Q: What is the target?

A: It is a bacterial peptidyl-prolyl cis-trans isomerase, an enzyme that speeds rotation about the peptide bond preceding proline. The binder is a largely helical minibinder of 90 residues.

Q: The target's sequence is: MEIEKDRVVTMHYTLRGDNGSVLDSSEGKDPLSYLHGHGNLIPGLETRIEGKTAGEEMDVQVPSGEAYGAVDPEKKFDVPRSQFPPDAELEPGSQFRAEGEGGPVVVRVDSVEGDTVKIDANHPLAGVDLNFKVKVVEVREATAEEIEHGHSHGAGGHSH

The binder starts as: MKPMRKVSELWLDMYLRIFRAEIERAEKLGISPKEAFRELIEYLKENPNHADEKLEALEIVFEEHVAKMRRKGVPEEEIEELIEFFEKYI

The predicted pose of the binder on its target:
Amino acid sequence: MEIEKDRVVTMHYTLRGDNGSVLDSSEGKDPLSYLHGHGNLIPGLETRIEGKTAGEEMDVQVPSGEAYGAVDPEKKFDVPRSQFPPDAELEPGSQFRAEGEGGPVVVRVDSVEGDTVKIDANHPLAGVDLNFKVKVVEVREATAEEIEHGHSHGAGGHSH
Amino acid sequence: MKPMRKVSELWLDMYLRIFRAEIERAEKLGISPKEAFRELIEYLKENPNHADEKLEALEIVFEEHVAKMRRKGVPEEEIEELIEFFEKYI
């Protein structure tokens, strides 16, 4: 059974960045299940695994423009330490939710310089070309309910 | 600023997309925000895998919805009731 629209894909993956460091992985954890062709996964990954079958392993390279986009330098700010909880751990890479006009904005701490915190409101993977190693575990037909809702109810097709 | 849970970026991105779509679908069907978010909270309780990613995504989508209600001029009393419900049950 091939990966195509309206099929539920279950897969293991390891995601590496440009420098080869592991950014995310399902190794030693549950595999990822998703409904294919409904926008539930980044488009650059979906398109590159279409037509694959259970048991296949592949390396998939997704340019940043087809993943999380480019870094916007205007999304980098300096803010006072006082905008954070007094007991918060502020280390490079720490993530917080800030209030924005359209709802919450996720920010990452770049550095702390005295009473000034440099933050970045770009997606954590903005500007990164993504390197996936994918192993397809299972491909099954979606249920009518999954298609109606536009997402998977898990590997076995149980309703949520 | 509120600290984020440690999450897998791919799983968080997937649940953000899913939960945003579910809330949009509920609005089109005339389902109340309280009922829509109650169903998503029950989904998390019945499906405990990747709880950190689901919880983070659900909180983000809820806060997005509250911001949307305020932009539309929904009375603050109504918004506060929804917030109290969400905080009690999540």
């Amino acid at each position: 059974m091939e990966i195509e629209k309206d099929r539920v894909v279950t897969m293991h993956y390891t995601l590496r960045g440009d420098n080869g460091s592991v950014l995310d992985s399902s190794e030693g954890k549950d595999p990822l299940s998703y409904l294919h062709g409904h926008g539930n996964l980044i488009p650059g990954l979906e398109t590159r695994i279409e037509g694959k079958t259970a048991g296949e392993e592949m390396d998939v390279q997704v340019p940043s423009g087809e993943a999380y986009g480019a870094v916007d330098p205007e999304k980098k700010f300096d803010v006072p330490r006082s905008q954070f909880p007094p007991d918060a751990e502020l280390e490079p890479g720490s993530q917080f939710r800030a209030e924005g006009e359209g709802g919450p904005v996720v920010v990452r701490v770049d550095s702390v310089e005295g009473d000034t915190v440099k933050i970045d409101a770009n997606h954590p993977l903005a500007g990164v070309d993504l390197n996936f190693k994918v192993k397809v575990v299972e491909v099954r037909e979606a249920t009518a309910e999954e298609i109606e809702h536009g997402h998977s109810h898990g590997a076995g097709g149980h309703s949520h | 600023m509120k600290p984020m849970r440690k999450v897998s970026e791919l799983w968080l991105d997937m649940y953000l997309r899913i939960f945003r779509a579910e809330i949009e679908r509920a609005e089109k069907l005339g389902i109340s925000p309280k009922e829509a978010f109650r169903e998503l909270i029950e989904y998390l309780k019945e499906n405990p895998n990747h709880a950190d990613e689901k919880l983070e995504a659900l909180e983000i989508v809820f806060e997005e919805h509250v911001a949307k209600m305020r932009r539309k001029g929904v009375p603050e009393e109504e918004i506060e009731e929804l917030i109290e419900f969400f905080e009690k049950y999540i």

Where do they meet?

A: The binder's opening loop runs along the target strand carrying Gln95, Phe96 and Arg97, and its third helix lies nearby. Its first helix crosses a surface that includes the target's Tyr13, Leu32, Leu41 and Tyr68, then reaches the histidine-rich tail, as does its second helix. All structures and outcomes here are computed predictions, with nothing measured experimentally. Each candidate is compared with the baseline, the best design so far.

Q: The first candidate is E9I/N49Q. Binder Glu9, starting the first helix, rests against target Pro124, while loop residue Asn49 grazes target Asp30. How does it fare?

A: It comes out ahead in the prediction and becomes the baseline. Ile9 touches target Leu125 and hydrogen-bonds through its backbone to target Asp24, while Gln49 finds no steady partner. A nonpolar side chain plausibly suits that spot, though the edits' contributions cannot be separated.

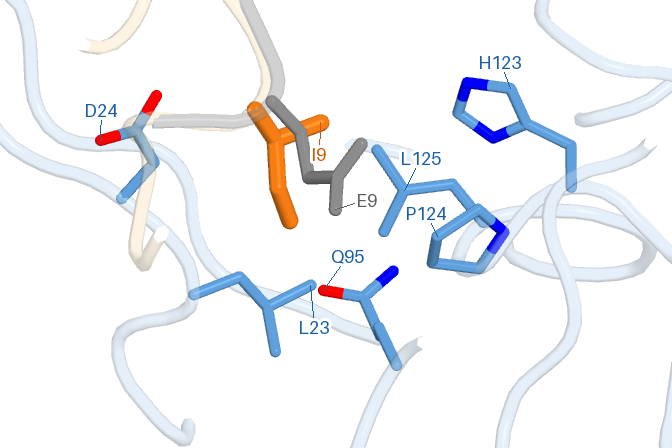
E9I near target Asp24, Pro124 and Leu125, with the old side chain gray, the new one orange and target residues blue. These views use one predicted model apiece and draw its polar contacts as dashes; the text goes by what most predictions agree on, which may be fewer bonds.

Q: What about D13F/R17Y, in the first helix? Binder Asp13 hydrogen-bonds to target Tyr68, and Arg17 lies against target Asn40, Leu41 and Ile42.

A: The pair is predicted to weaken binding greatly. The pose shifts, with Phe13 meeting the target's Val106, His123 and Pro124, and Tyr17 its Gly39 and Asn40. The Tyr68 bond disappears, as does binder Met4's backbone bond to target Gln95, suggesting that the rings fit the original arrangement poorly.

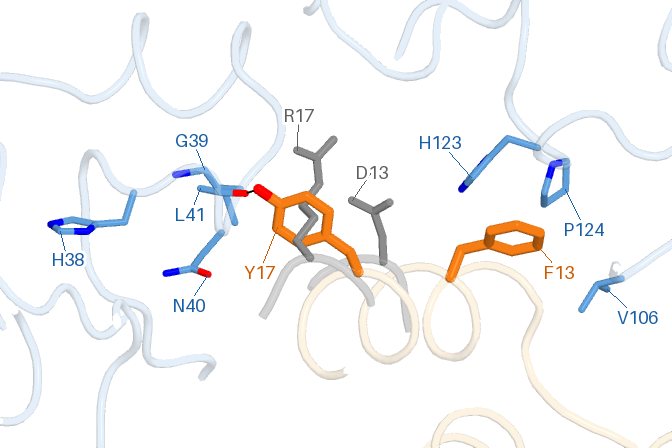
D13F/R17Y near target Gly39, Asn40, Val106, His123 and Pro124.

Q: In the second helix, binder Glu39 has no steady target contact. What does E39Y do?

A: It is predicted to improve binding and joins the baseline. Tyr39 settles against target His149 and His151 and hydrogen-bonds to His151 and His153. Tyrosine probably suits these histidines because it offers both a flat ring and a hydroxyl.

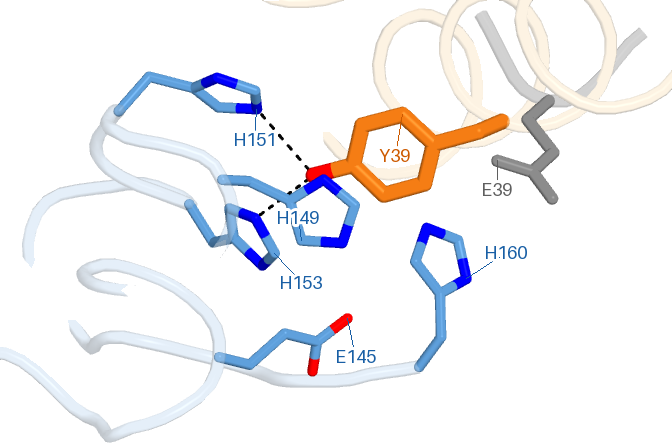
E39Y near target His149, His151 and His153.

Q: Consider K2D/E42Q. Binder Lys2, in the opening loop, bonds backbone to backbone with target Arg97, placing like charges close together. Glu42, in the second helix, has no lasting partner.

A: This candidate comes out behind in the prediction. Asp2 keeps the backbone bond, and Gln42 only brushes target His160. Removing the like-charge pairing looks attractive, so the contacts do not explain the loss.

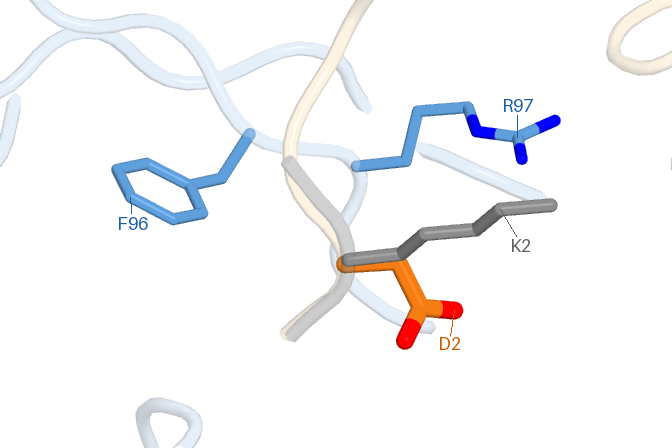
K2D beside target Phe96 and Arg97.

Q: And K2L/E46D? It replaces that same lysine, along with second-helix Glu46, which touches target His160.

A: The prediction is essentially unchanged, so the baseline stays. Leu2 preserves the backbone bond, Asp46 hardly reaches His160, and binder Glu63 loses its salt bridge to target Arg97. Lysine itself appears dispensable here.

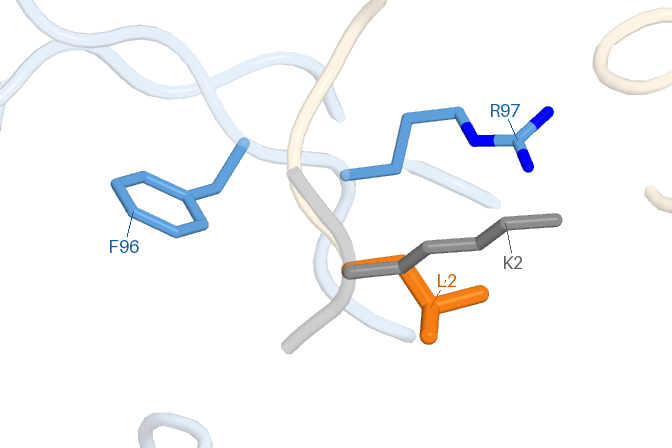
K2L beside target Phe96 and Arg97.

Q: Binder Arg25, in the first helix, forms a salt bridge with target Glu148, hydrogen-bonds to its backbone and leans on target His149. What happens with R25S?

A: The edit is predicted to be harmful. Ser25 makes no steady contact, and binder Tyr39 and Tyr43 lose their bonds to target His151 and Ser152, respectively. The long, positive arginine may help hold the target's tail where the tyrosines can reach it.

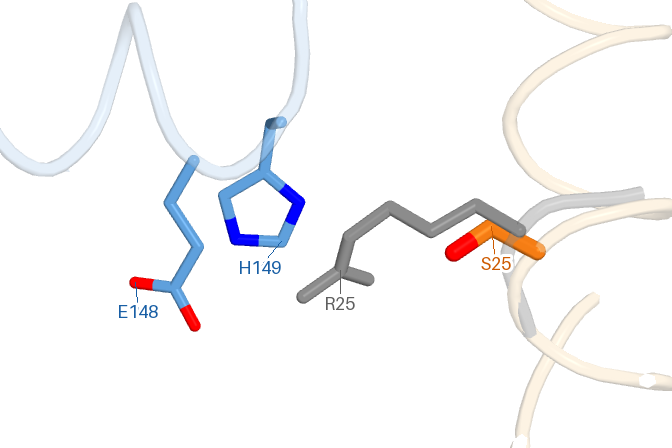
R25S near target Glu148 and His149.

Q: How about I9P, at the binder isoleucine that touches target Leu125 and bonds through its backbone to target Asp24?

A: It is predicted to be harmless, without displacing the baseline. Pro9 has no backbone NH to donate and only skims the target's Asp24, His123 and Leu125. Proline often fits at the start of a helix, which may explain the tolerance.

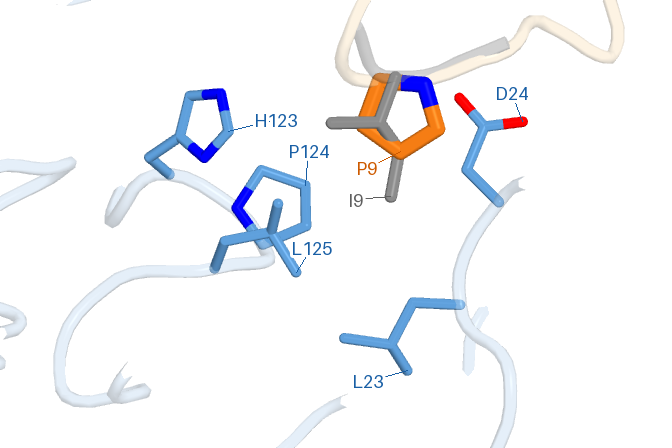
I9P near target Asp24, His123 and Leu125.

Q: Now D13F/R17L. In the baseline, binder Asp13 bonds to target Tyr68, and Arg17 rests on target Leu41 and Ile42.

A: This one falls far behind in the prediction. Phe13 again meets the target's Val106, His123 and Pro124, while Leu17 has no steady partner. Both poorly faring pairs share Phe13, which makes it a suspect, but both also remove Arg17.

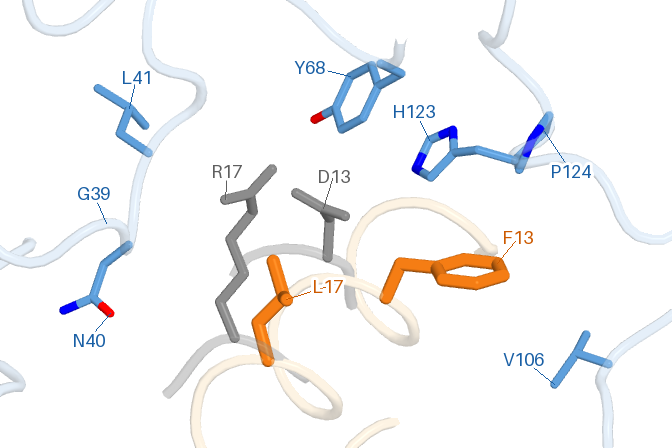
D13F/R17L near target Leu41, Tyr68, Val106, His123 and Pro124.

Q: What of I9E/Y43V? Binder Ile9 contacts target Asp24 and Leu125. Tyr43, in the second helix, lies against target His151 and His153 and bonds to the backbone of Ser152.

A: Together they are predicted to impair binding. Glu9 touches target Pro124 and bonds to Gln95, but the backbone bonds from binder positions 9 and 10 to target Asp24 are gone. Val43, short and lacking a hydroxyl, keeps only His151. Either edit could be responsible.

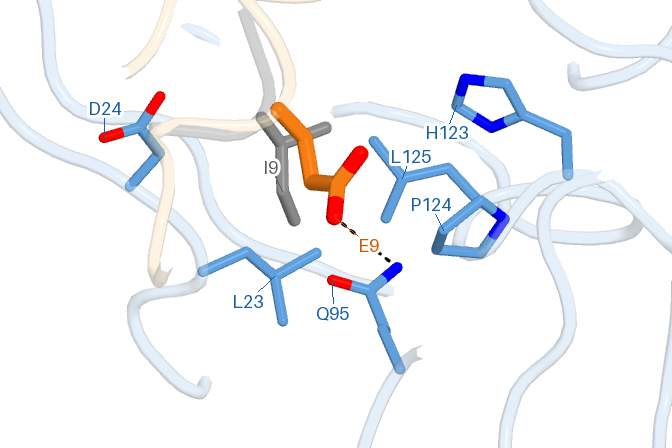
I9E near target Asp24, Gln95, Pro124 and Leu125.

Q: Binder Met1 nestles among target Phe84, Phe96 and Ala98, with a backbone bond to Gln83. What does M1L change?

A: Predicted binding stays about level, and Met1 remains. Leu1 keeps those contacts and also rests against Gln83, so this hydrophobic patch seems to accept either side chain.

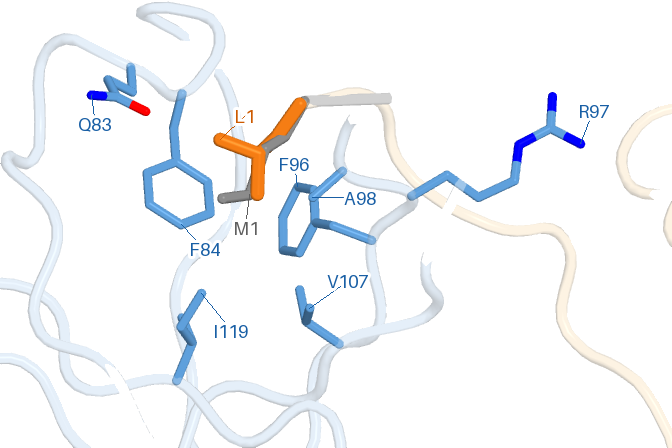
M1L among target Gln83, Phe84, Phe96 and Ala98.

Q: And R25E, at the binder arginine that engages target Glu148 and His149?

A: It comes out behind in the prediction. Glu25 has no steady contact, and binder Tyr39 again loses target His151. Glutamate may be repelled by Glu148, but since serine also fares worse, losing arginine's interactions is the simpler explanation.

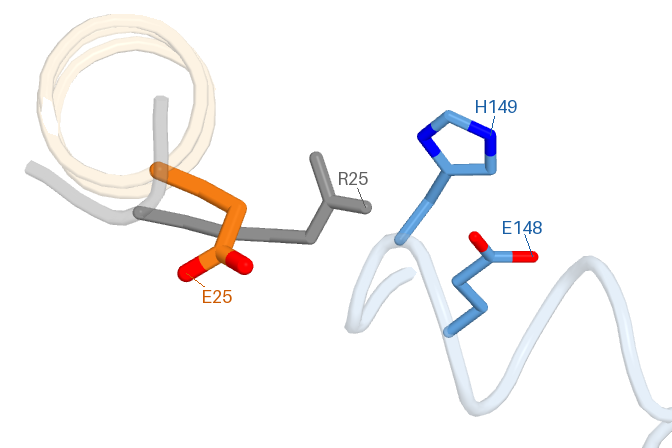
R25E near target Glu148 and His149.

Q: What does D13L do alone, replacing the binder aspartate that bonds to target Tyr68?

A: It is predicted to be very harmful. Leu13 touches target His123 instead, while binder Met14 and Arg17 both lose target Leu41. This isolates position 13, where a nonpolar group cannot supply the hydrogen bond that probably helps seat the helix.

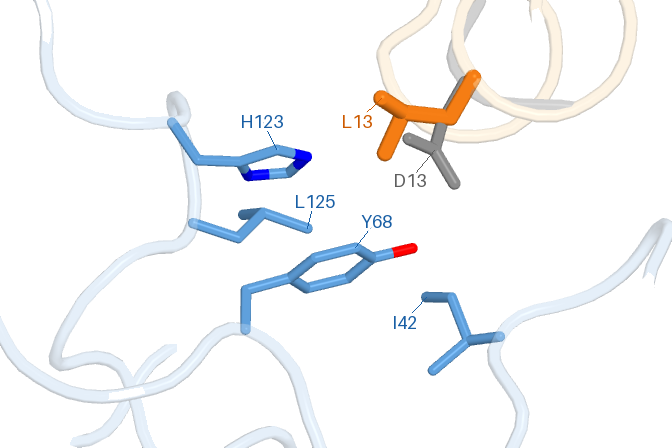
D13L near target Ile42, Tyr68 and His123.

Q: In the third helix, binder Glu56 forms a salt bridge with target Arg97. How does E56Q compare?

A: The prediction shows no real difference, and the baseline stands. Gln56 only grazes Arg97. Binder Glu59 also pairs with that arginine, which may make this bridge expendable.

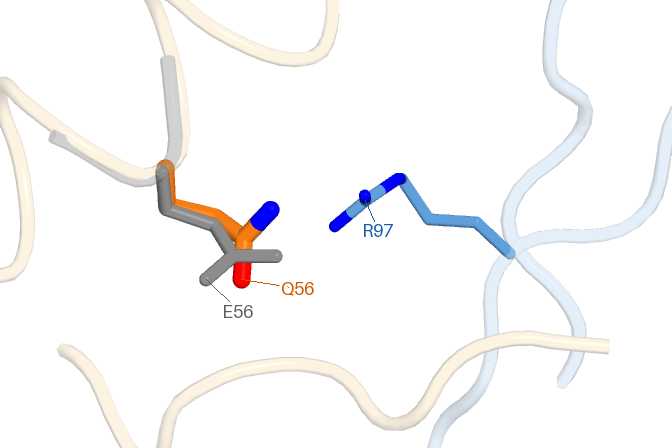
E56Q beside target Arg97.

Q: What about D13K, putting lysine in place of the binder's partner for target Tyr68?

A: A large weakening of binding is predicted. Lys13 lies against target Leu41 with no bond to Tyr68, and binder Met14 loses target Asn40 and Leu41. Since leucine and lysine both fare badly, the site appears to want a short hydrogen-bond acceptor.

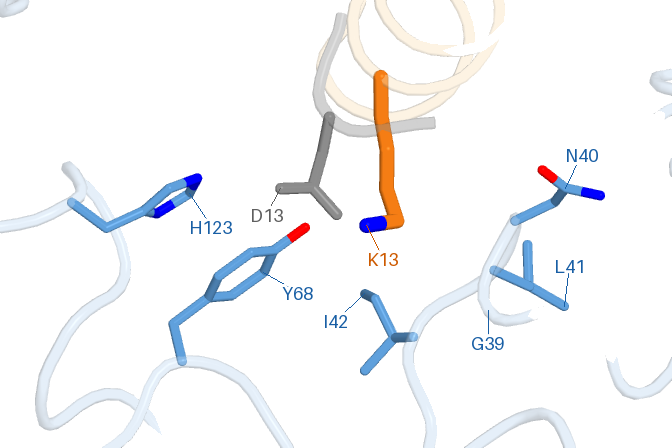
D13K near target Asn40, Leu41 and Tyr68.

Q: M1F puts a ring where binder Met1 meets target Gln83, Phe84, Phe96 and Ala98. What follows?

A: It is predicted to be harmless but no better, so it is not kept. Phe1 retains those partners and also reaches the target's Val79, Val107 and Ile119. The patch seems roomy, yet wider contact brings no evident advantage.

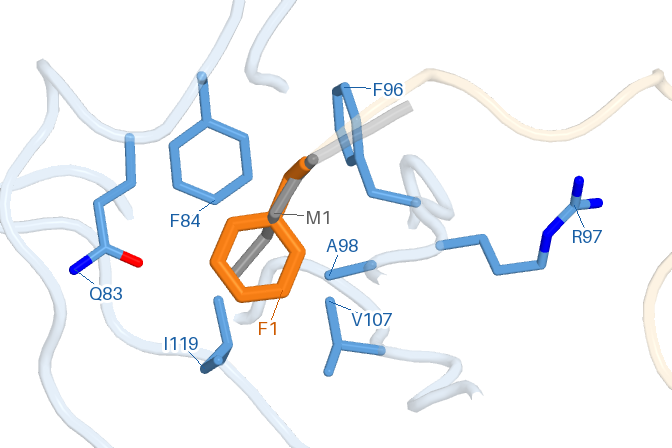
M1F among target Phe84, Phe96, Val107 and Ile119.

Q: And E56R, at the binder glutamate paired with target Arg97?

A: That lands far behind in the prediction. Arg56 bonds to target Gln95 and touches Val106 instead, and binder Arg25 loses its distant bridge to target Glu148. Glutamine is tolerated, so the likely trouble is added bulk or positive charge near Arg97, more than the missing bridge.

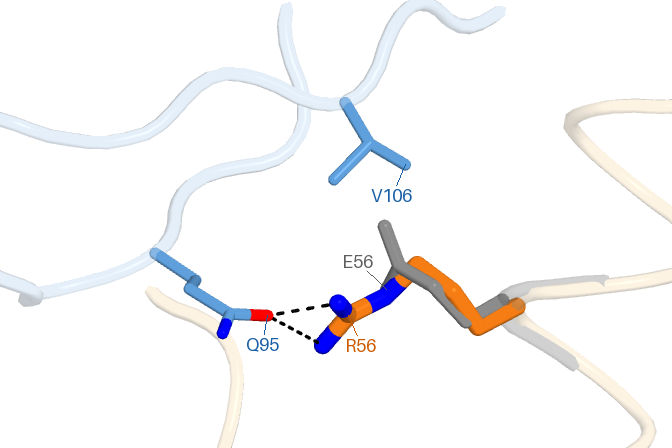
E56R near target Gln95 and Val106, with the old binder laid onto the new pose.

Q: Binder Trp11, in the first helix, rests on target Pro31 and Leu32. What comes of W11Q?

A: It is predicted to strengthen binding and becomes the baseline. Gln11 keeps only Leu32, while elsewhere binder Glu22 gains contact with target His151 and Arg25 bonds to target His149. A smaller, polar side chain may let the helix settle better, though the local contacts alone do not explain the gain.

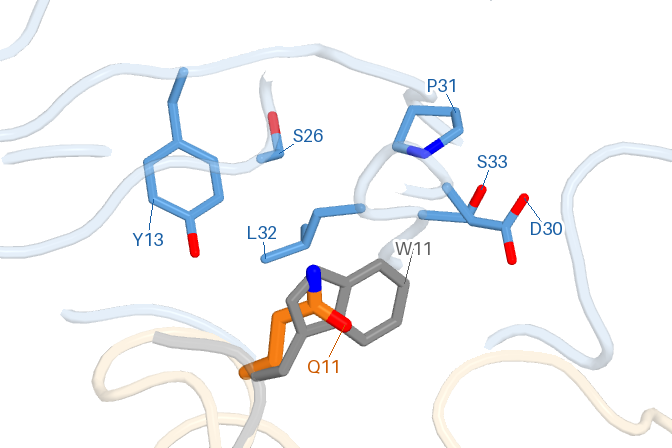
W11Q near target Pro31 and Leu32.

Q: Which design is best overall?

A: The one carrying E9I/W11Q/E39Y/N49Q, which comes out far ahead of the start in the prediction and has a confidently modelled interface. Its sequence is: MKPMRKVSILQLDMYLRIFRAEIERAEKLGISPKEAFRYLIEYLKENPQHADEKLEALEIVFEEHVAKMRRKGVPEEEIEELIEFFEKYI

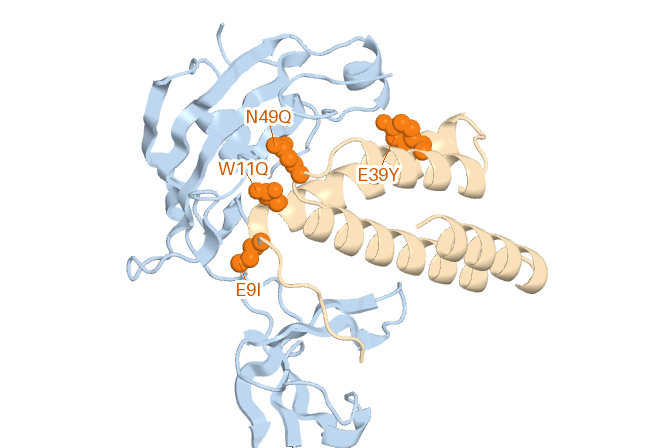
The final complex, with the target pale blue, the binder pale orange and side chains that differ from the start as orange spheres.

Q: What does this target want from a binder?

A: In the first helix, the predictions most clearly favor Asp13, bonded to target Tyr68 and, in the best design, His123. Binder Leu10, Met14 and Arg17 provide the surrounding contact with the target's Tyr13, Leu32, Leu41 and Ile42, though none is varied alone. Binder position 9 accepts isoleucine or proline, and position 11 prefers glutamine to tryptophan.

Against the target's tail, the predictions favor binder Arg25 opposite Glu148 and Tyr39 among the histidines, with Tyr43 a plausible support. The binder's opening loop pairs its backbone with the target strand, and methionine, leucine and phenylalanine serve about equally at position 1. The third helix offers glutamates to target Arg97, although binder position 56 can be neutral.

The predictions argue against nonpolar or positive replacements for binder Asp13, serine or glutamate in place of Arg25, and arginine at position 56.